The target was a bacterial methylase.

Target sequence: MKNFSQACENNKKPILEILKIVLKGPGEVLEIGSGSGQHVLYFGEHLPHLNWQPTELPAGISALRDNLSAAPLENILMPRVLDVCQYPWPISSVASIFTANTLHIMAWPDVRHFFKGVGRVLNPNGLLCIYGPFRYSGNYTSESNAYFDRWLKERNPASGIRNFEDVNFLAQEQGLELLHDYSMPANNQLIIWELRHSLMKNLPAC

The site centred on a helical stretch of the target, where the aromatic Tyr147, Phe148 and Trp151 lay among the polar Ser144 and the charged Glu143, Arg150, Glu154 and Arg155. Residues near the target's N-terminus also bordered it. The starting design was a 74-residue helical minibinder.

Starting sequence: MTDKERAEELLEEILEEFNAWLAENGASEEVSMEELKEEISKGEIIEETPGKDPDSFTVEDLEKALEFIRKLRS

In silico complex, binder last:
């Protein structure tokens, strides 16, 4: 498998158990940054009521396509190129969005683009599911995350573990409300928002 | 086993553990042995090694480094 991720193997089962609870109905799930496709293959197999739209940047799309074509599932769509900074996104409407280990890698302006794109394509009452490390009120949840944050910033000053309150503000600007914040193995969280409405998009001109 | 042979064995173990830890955190890249030695020389993993030549790491230094990395993963 090209671009194999041990992180995906370590976290796929804990994540699946939560997705079984929160993604019960049929619908399309957009995955942003599918990497090797290890998550979408696993989740597609175990959540057959969902149709998965895998995505990657141009640099990763060929490897993702090759991996998924070697293990085809009817509920996994053909991979699409998606860059959160390139509007419009190639997807117009989805029931849910899942992303793992992306917000701490991208620069903060790109995190803002991510949430604006989510607001445009997520259906009303749809769920946004984000897996990764977070800070709370400026504090780390572990010494491991504190060291990882320094390691990230030394390599790319624009990267870093995001403060939950700043991320939640961006979510709220799109009409997303926090539904759950699950503690996960390896000092990570799986955070679930629900799109209640966008005041600017859902209100008729009075 | 000589101290030199033990130190080389420990460095390989530390490299494996560090790259596993990076993978668990969702890092897209691995570090090389050279990059690992530079990281140890920074003094965040072991407080006794800031600026220390990697060729002079003792078995005790490397046992502490391995313990630190394993603690990050626990």
């Amino acid at each position: 498998m090209k671009n194999f991720s041990q992180a995906c193997e370590n976290n796929k089962k804990p994540i699946l158990e939560i997705l079984k609870i929160v993604l019960k109905g049929p619908g399309e799930v957009l995955e942003i940054g599918s990497g090797s496709g290890q998550h979408v293959l696993y989740f597609g197999e175990h959540l057959p009521h969902l149709n998965w739209q895998p995505t990657e940047l141009p640099a990763g799309i060929s490897a993702l396509r090759d991996n998924l074509s070697a293990a085809p599932l009817e509920n996994i769509l053909m991979p699409r190129v998606l860059d959160v900074c390139q509007y419009p996104w190639p997807i117009s409407s989805v029931a849910s969005i899942f992303t793992a280990n992306t917000l701490h890698i991208m620069a903060w302006p790109d995190v803002r683009h991510f949430f604006k794109g989510v607001g445009r394509v997520l259906n009303p009452n749809g769920l946004l599911c984000i897996y990764g490390p977070f800070r709370y009120s400026g504090n780390y949840t572990s010494e491991s995350n504190a060291y990882f944050d320094r390691w990230l910033k030394e390599r790319n000053p624009a990267s870093g573990i995001r403060n939950f309150e700043d991320v939640n503000f961006l979510a709220q600007e799109q009409g997303l409300e926090l539904l759950h914040d699950y503690s996960m193995p390896a000092n990570n969280q799986l955070i679930i928002w629900e799109l209640r409405h966008s005041l600017m998009k859902n209100l008729p001109a009075c | 086993m000589t101290d030199k042979e033990r130190a080389e064995e420990l460095l390989e173990e530390i490299l494996e553990e560090f790259n596993a830890w990076l993978a668990e955190n969702g890092a897209s890249e691995e570090v090389s042995m050279e990059e690992l030695k530079e990281e140890i020389s920074k003094g965040e993993i072991i407080e006794e090694t800031p600026g220390k030549d990697p060729d002079s790491f003792t078995v005790e230094d490397l046992e502490k480094a391995l313990e630190f990395i394993r603690k990050l993963r626990s």

All structures and effects on binding described here were predicted by computer, and none was measured experimentally. Substitutions refer to the binder, and each variant was built on and compared with the template, the best design up to that point.

## Variant 1

With p.Ala23Arg, p.Val31Leu and p.Leu72Phe, the design ranked lower than the template. In helix 1, Arg23 gave up alanine's contact with target Gln6, while Leu31 in a loop settled against target Trp151. In helix 3, Phe72 reached target Glu143, but both its backbone and binder Trp21 lost their hydrogen bonds to target Ser144. Those losses may have outweighed the added packing.

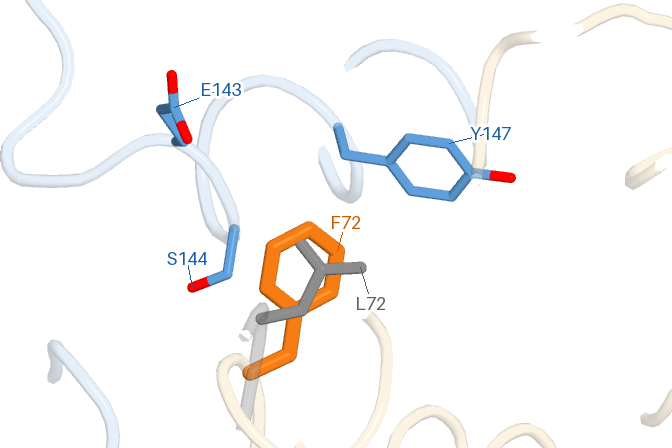
The p.Leu72Phe substitution beside target Glu143, Ser144 and Tyr147, with the old side chain gray, the new one orange and target residues blue. Each close-up shows one of several predicted models, with close polar atoms joined by dashes; some don't hold up in repeat predictions, and the text doesn't count them.

## Variant 2

Combining p.Ala23Gly, p.Asn25Asp and p.Leu72Met gave a poorer predicted binder. Asp25 in helix 1 gained a hydrogen bond to target Ser144, but position 72 lost its own, along with its contact with target Tyr147. Binder Trp21 also left target Phe148. Reduced aromatic packing was a plausible cause, and glycine may have loosened the helix.

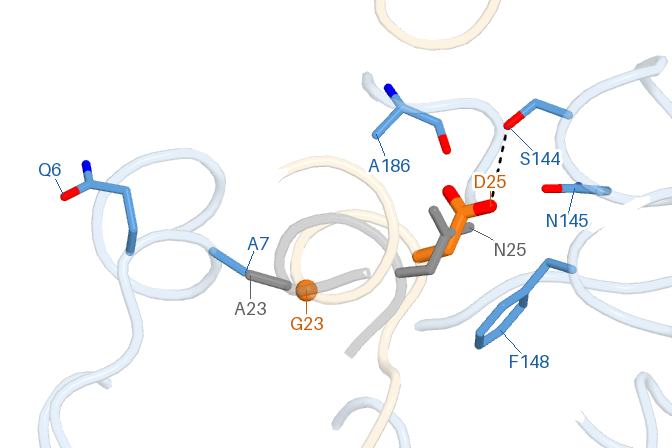
The p.Asn25Asp and p.Ala23Gly substitutions near target Gln6, Ala7, Ser144 and Phe148.

## Variant 3

The variant carrying p.Trp21Met, p.Asn25Phe and p.Glu35Tyr scored far below the template. It could not be placed reliably on the target, so its contacts were unknown. Trp21 in helix 1 had hydrogen-bonded to target Ser144 and covered Tyr147 and Phe148. Losing that ring may have mattered, although the substitutions were not separated.

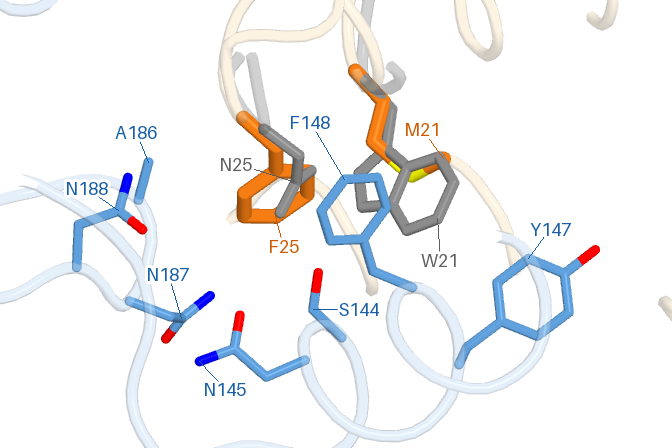
The p.Asn25Phe and p.Trp21Met substitutions, overlaid on the template's pose, near target Ser144, Tyr147 and Phe148.

## Variant 4

With p.Asn25Leu and p.Lys71Arg, the design ranked higher and became the template. Leu25 kept asparagine's contact with target Phe148. In helix 3, Lys71 had only grazed target Glu143, whereas Arg71 formed a salt bridge with it, perhaps helped by its longer reach. Elsewhere, binder Glu39 met target Trp151, binder Phe68 met target Tyr147, and the backbones of binder Ala23 and target Ala7 formed a hydrogen bond.

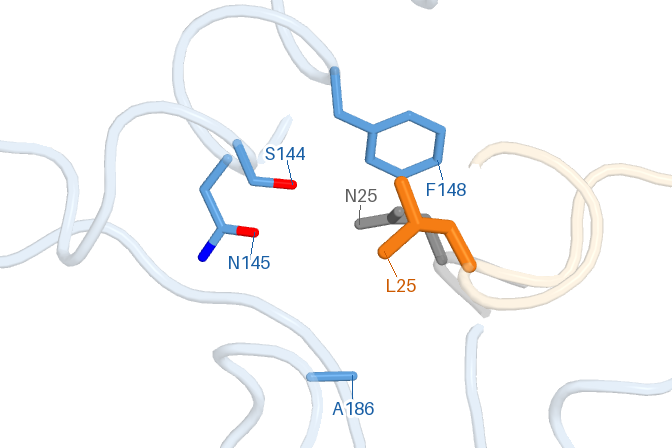
The p.Asn25Leu substitution beside target Ser144, Asn145, Phe148 and Ala186.

## Variant 5

Together, p.Phe18Tyr, p.Leu25Asn and p.Ala27Ile made a better predicted binder, and all were carried forward. Tyr18 in helix 1 added a hydrogen bond to target Tyr147, though it lacked phenylalanine's contact with target Trp151. In the loop, Ala27 had made no steady contact, but Ile27 lay against target Phe148 and Trp151, a natural setting for a branched hydrophobic side chain. The restored Asn25 still touched target Phe148, suggesting that leucine was not essential there.

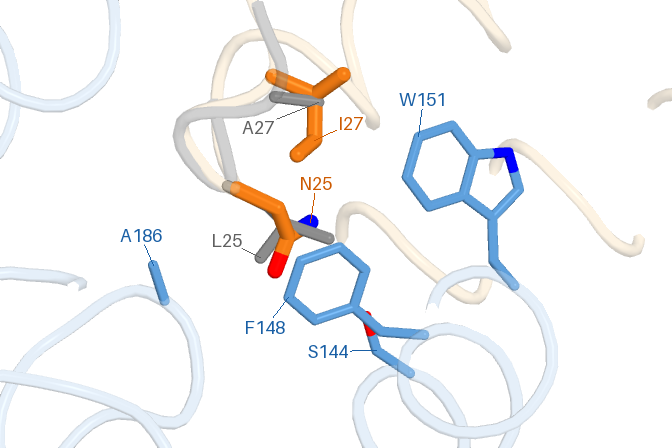
The p.Leu25Asn and p.Ala27Ile substitutions near target Ser144, Phe148 and Trp151.

## Variant 6

Introducing p.Asn25Ile, p.Glu39Trp and p.Arg71Asn produced a design that ranked far lower. No dependable binding arrangement emerged, so contacts could not explain the drop. Neutral Asn71 could not have kept the salt bridge to target Glu143, but the other substitutions may also have contributed.

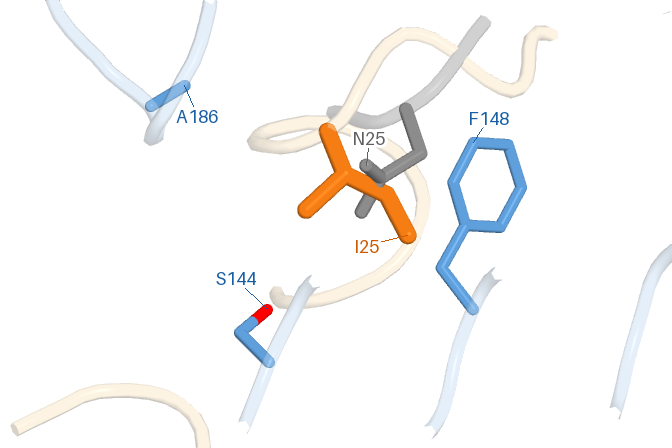
The p.Asn25Ile substitution with target Ser144, Phe148 and Ala186.

## Variant 7

The combination of p.Trp21Phe, p.Val31Ile and p.Glu39Ile ranked about level with the template, which was kept. Phe21 still covered target Tyr147 and Phe148 but had no donor for the hydrogen bond to Ser144. Ile31 made no lasting contact. Ile39 in helix 2 removed a negative charge near target Glu154, while binder Glu44 lost its salt bridge to target Arg150. Gains and losses may have cancelled.

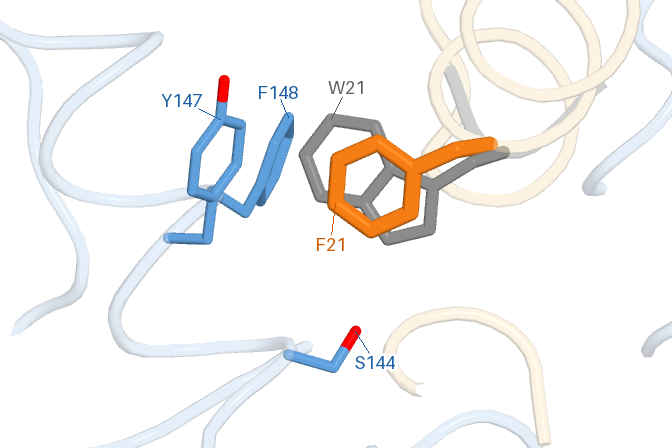
The p.Trp21Phe substitution beside target Ser144, Tyr147 and Phe148.

## Variant 8

With p.Glu39Leu, p.Glu44Met and p.Pro50Lys, the design scored above the template and replaced it. Loop residue 44 exchanged its salt bridge to target Arg150 for packing along Arg150 and Glu154, plus a backbone hydrogen bond to target Tyr147. Binder Tyr18 also reached target Trp151. Neither Leu39 nor the loop residue Lys50 held a steady contact. Removing Glu39 may have eased repulsion from target Glu154, and flexible methionine may have suited the aliphatic stems of the charged side chains.

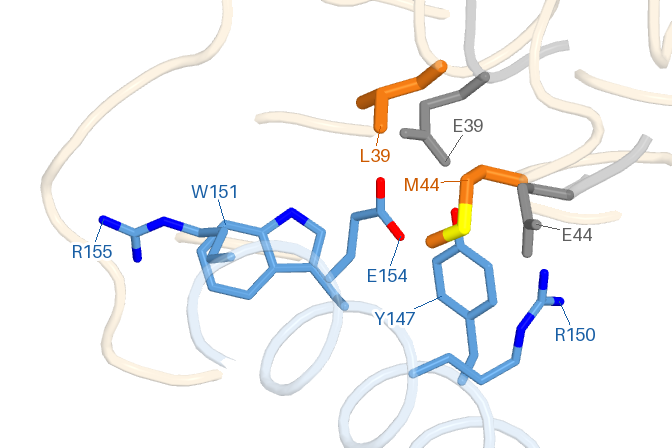
The p.Glu44Met and p.Glu39Leu substitutions near target Tyr147, Arg150 and Glu154.

## Variant 9

The design with p.Met44Glu, p.Ile45Leu and p.Arg71Lys was expected to be a much weaker binder. Glu44 formed a salt bridge with target Arg155 but sat near Glu154, a possible source of repulsion. Lys71 kept the bridge to target Glu143, and Leu45, like isoleucine, only brushed target Tyr147. Binder Tyr18 shifted its hydrogen bond from target Tyr147 to Trp151, and binder Ser28 lost its bond to the backbone of target Phe4.

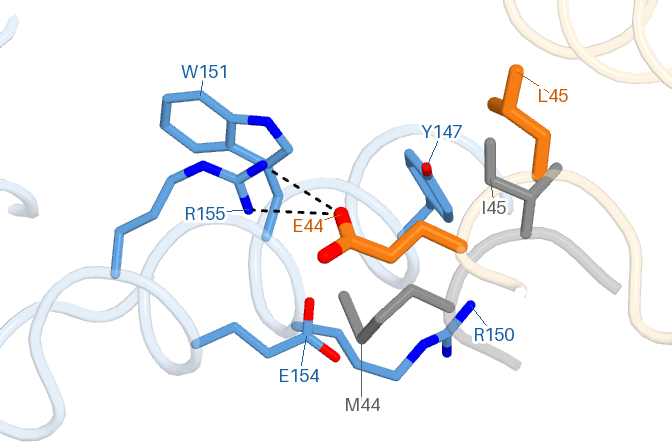
The p.Met44Glu and p.Ile45Leu substitutions near target Tyr147, Glu154 and Arg155.

## Variant 10

Pairing p.Tyr18Trp with p.Trp21Val gave a far poorer predicted binder, with no trustworthy placement on the target. Tyr18 and Trp21 had both supplied hydrogen bonds and together covered target Tyr147, Phe148 and Trp151. A bulkier ring at 18 and a small residue unfavourable to helices at 21 probably disrupted that fit.

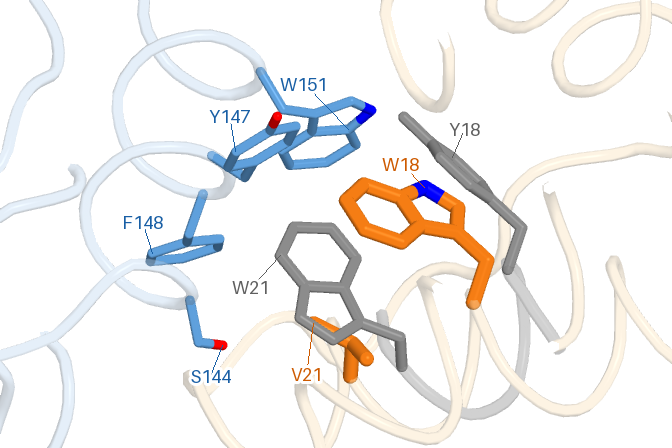
The p.Tyr18Trp and p.Trp21Val substitutions with target Ser144, Tyr147, Phe148 and Trp151.

## Variant 11

After p.Trp21Phe and p.Phe68Arg, the ranking was essentially unchanged and the template stayed. Phe21 again preserved the aromatic packing without bonding to target Ser144. In helix 3, Arg68 remained against target Tyr147 and gained a salt bridge to Glu143, perhaps offset by its closeness to the positive target Arg150.

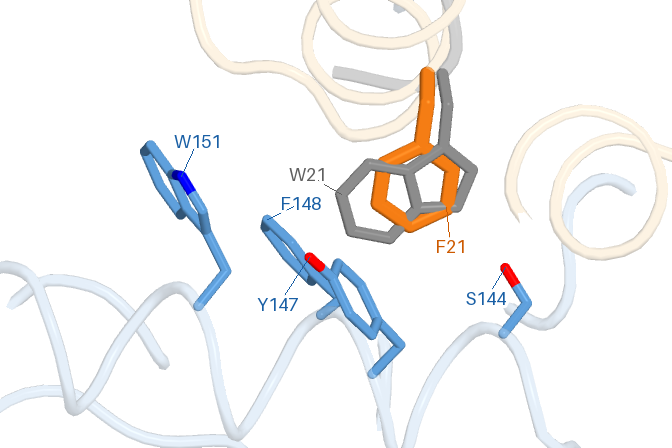
The p.Trp21Phe substitution among target Ser144, Tyr147, Phe148 and Trp151.

## Variant 12

The variant with p.Trp21Phe, p.Met44Glu and p.Arg71Lys scored below the template. Phe21 retained its ring contacts and Lys71 its salt bridge. Glu44, however, replaced methionine's packing with a negative charge near target Glu154, which also lost its salt bridge to binder Lys42. Disturbance around that glutamate may explain the decline.

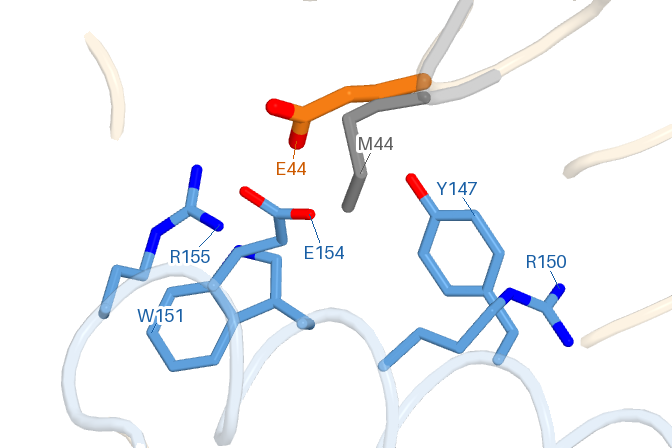
The p.Met44Glu substitution near target Tyr147, Arg150 and Glu154.

## Variant 13

With p.Leu22Tyr, p.Asn25Thr and p.Arg71His, the design ranked far lower. In helix 1, Tyr22 and Thr25 maintained the contacts with target Trp151 and Phe148, respectively. His71 offered target Glu143 a hydrogen bond in place of a salt bridge. Binder Tyr18 also left target Trp151, and binder Ile27 left target Phe148, so the cost may have been spread across the interface.

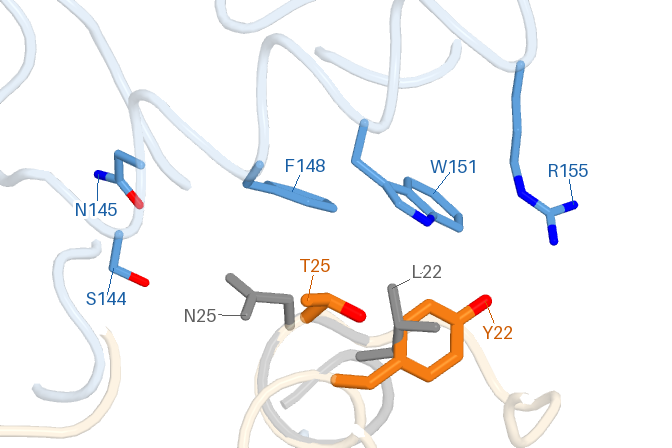
The p.Asn25Thr and p.Leu22Tyr substitutions near target Ser144, Phe148 and Trp151.

## Variant 14

Making only p.Met44Glu and p.Arg71Lys yielded a design expected to be a weaker binder. Lys71 still paired with target Glu143. Glu44 bridged to target Arg155 but again lay near Glu154, without methionine's packing. The similar outcome of variant 12 suggested that p.Trp21Phe mattered little. The larger drop in variant 9 pointed to an extra cost from p.Ile45Leu, which that residue's contacts did not explain.

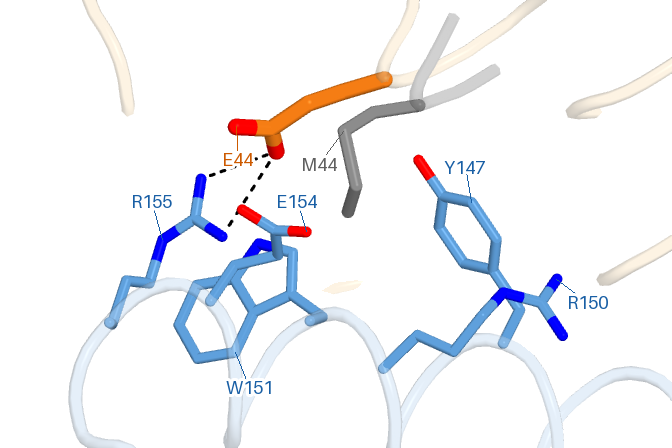
The p.Met44Glu substitution beside target Arg150, Glu154 and Arg155.

## Variant 15

The design carrying p.Ser28Trp, p.Phe68Ile and p.Arg71Asn scored far below the template. In the loop, Trp28 lost serine's hydrogen bond to the backbone of target Phe4 and merely skimmed that residue and target Asn3. Ile68 and Asn71 no longer engaged target Tyr147 and Glu143, which probably loosened the hold of helix 3.

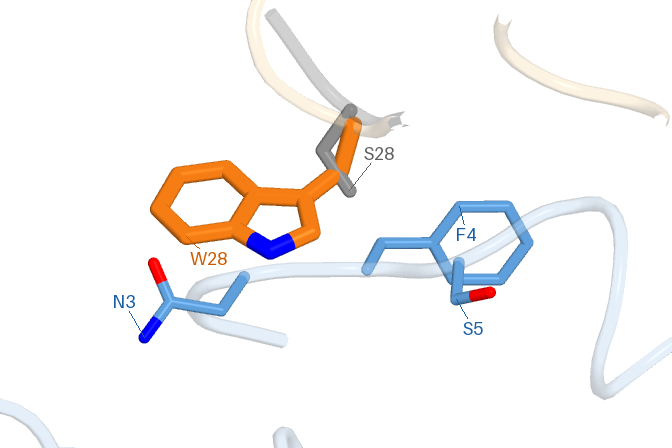
The p.Ser28Trp substitution near target Asn3, Phe4 and Ser5.

## The final design

Variant 8 was the best overall and ranked far higher than the starting design. It carried p.Phe18Tyr, p.Ala27Ile, p.Glu39Leu, p.Glu44Met, p.Pro50Lys and p.Lys71Arg, and its interface was predicted with confidence.

Final sequence: MTDKERAEELLEEILEEYNAWLAENGISEEVSMEELKELISKGMIIEETKGKDPDSFTVEDLEKALEFIRRLRS

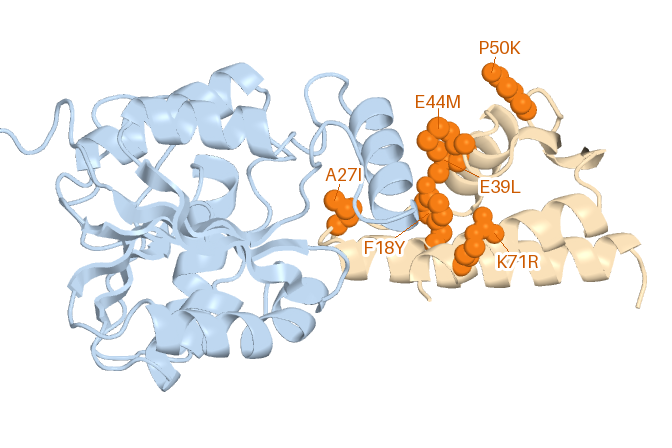
The final complex, with the target pale blue, the binder pale orange and side chains that differ from the start as orange spheres.

## What the target wanted from a binder

The predictions favoured hydrophobic cover over target Tyr147, Phe148 and Trp151, supplied by binder Tyr18, Trp21, Leu22, Ile27, Phe68 and Leu72, with Asn25 alongside. Position 21 appeared to need an aromatic ring more than a hydrogen bond, since phenylalanine was tolerated.

Around that core, they favoured binder Arg71 and Lys42 opposite target Glu143 and Glu154, a small hydrogen-bonding serine at 28, and uncharged side chains at 39 and 44. They argued against returning glutamate to 44, changing Ile45 to leucine, removing the ring at 21, replacing Leu72 with phenylalanine or methionine, and losing the positive charge at 71. Because substitutions were made in groups, these preferences for single positions remained inferences.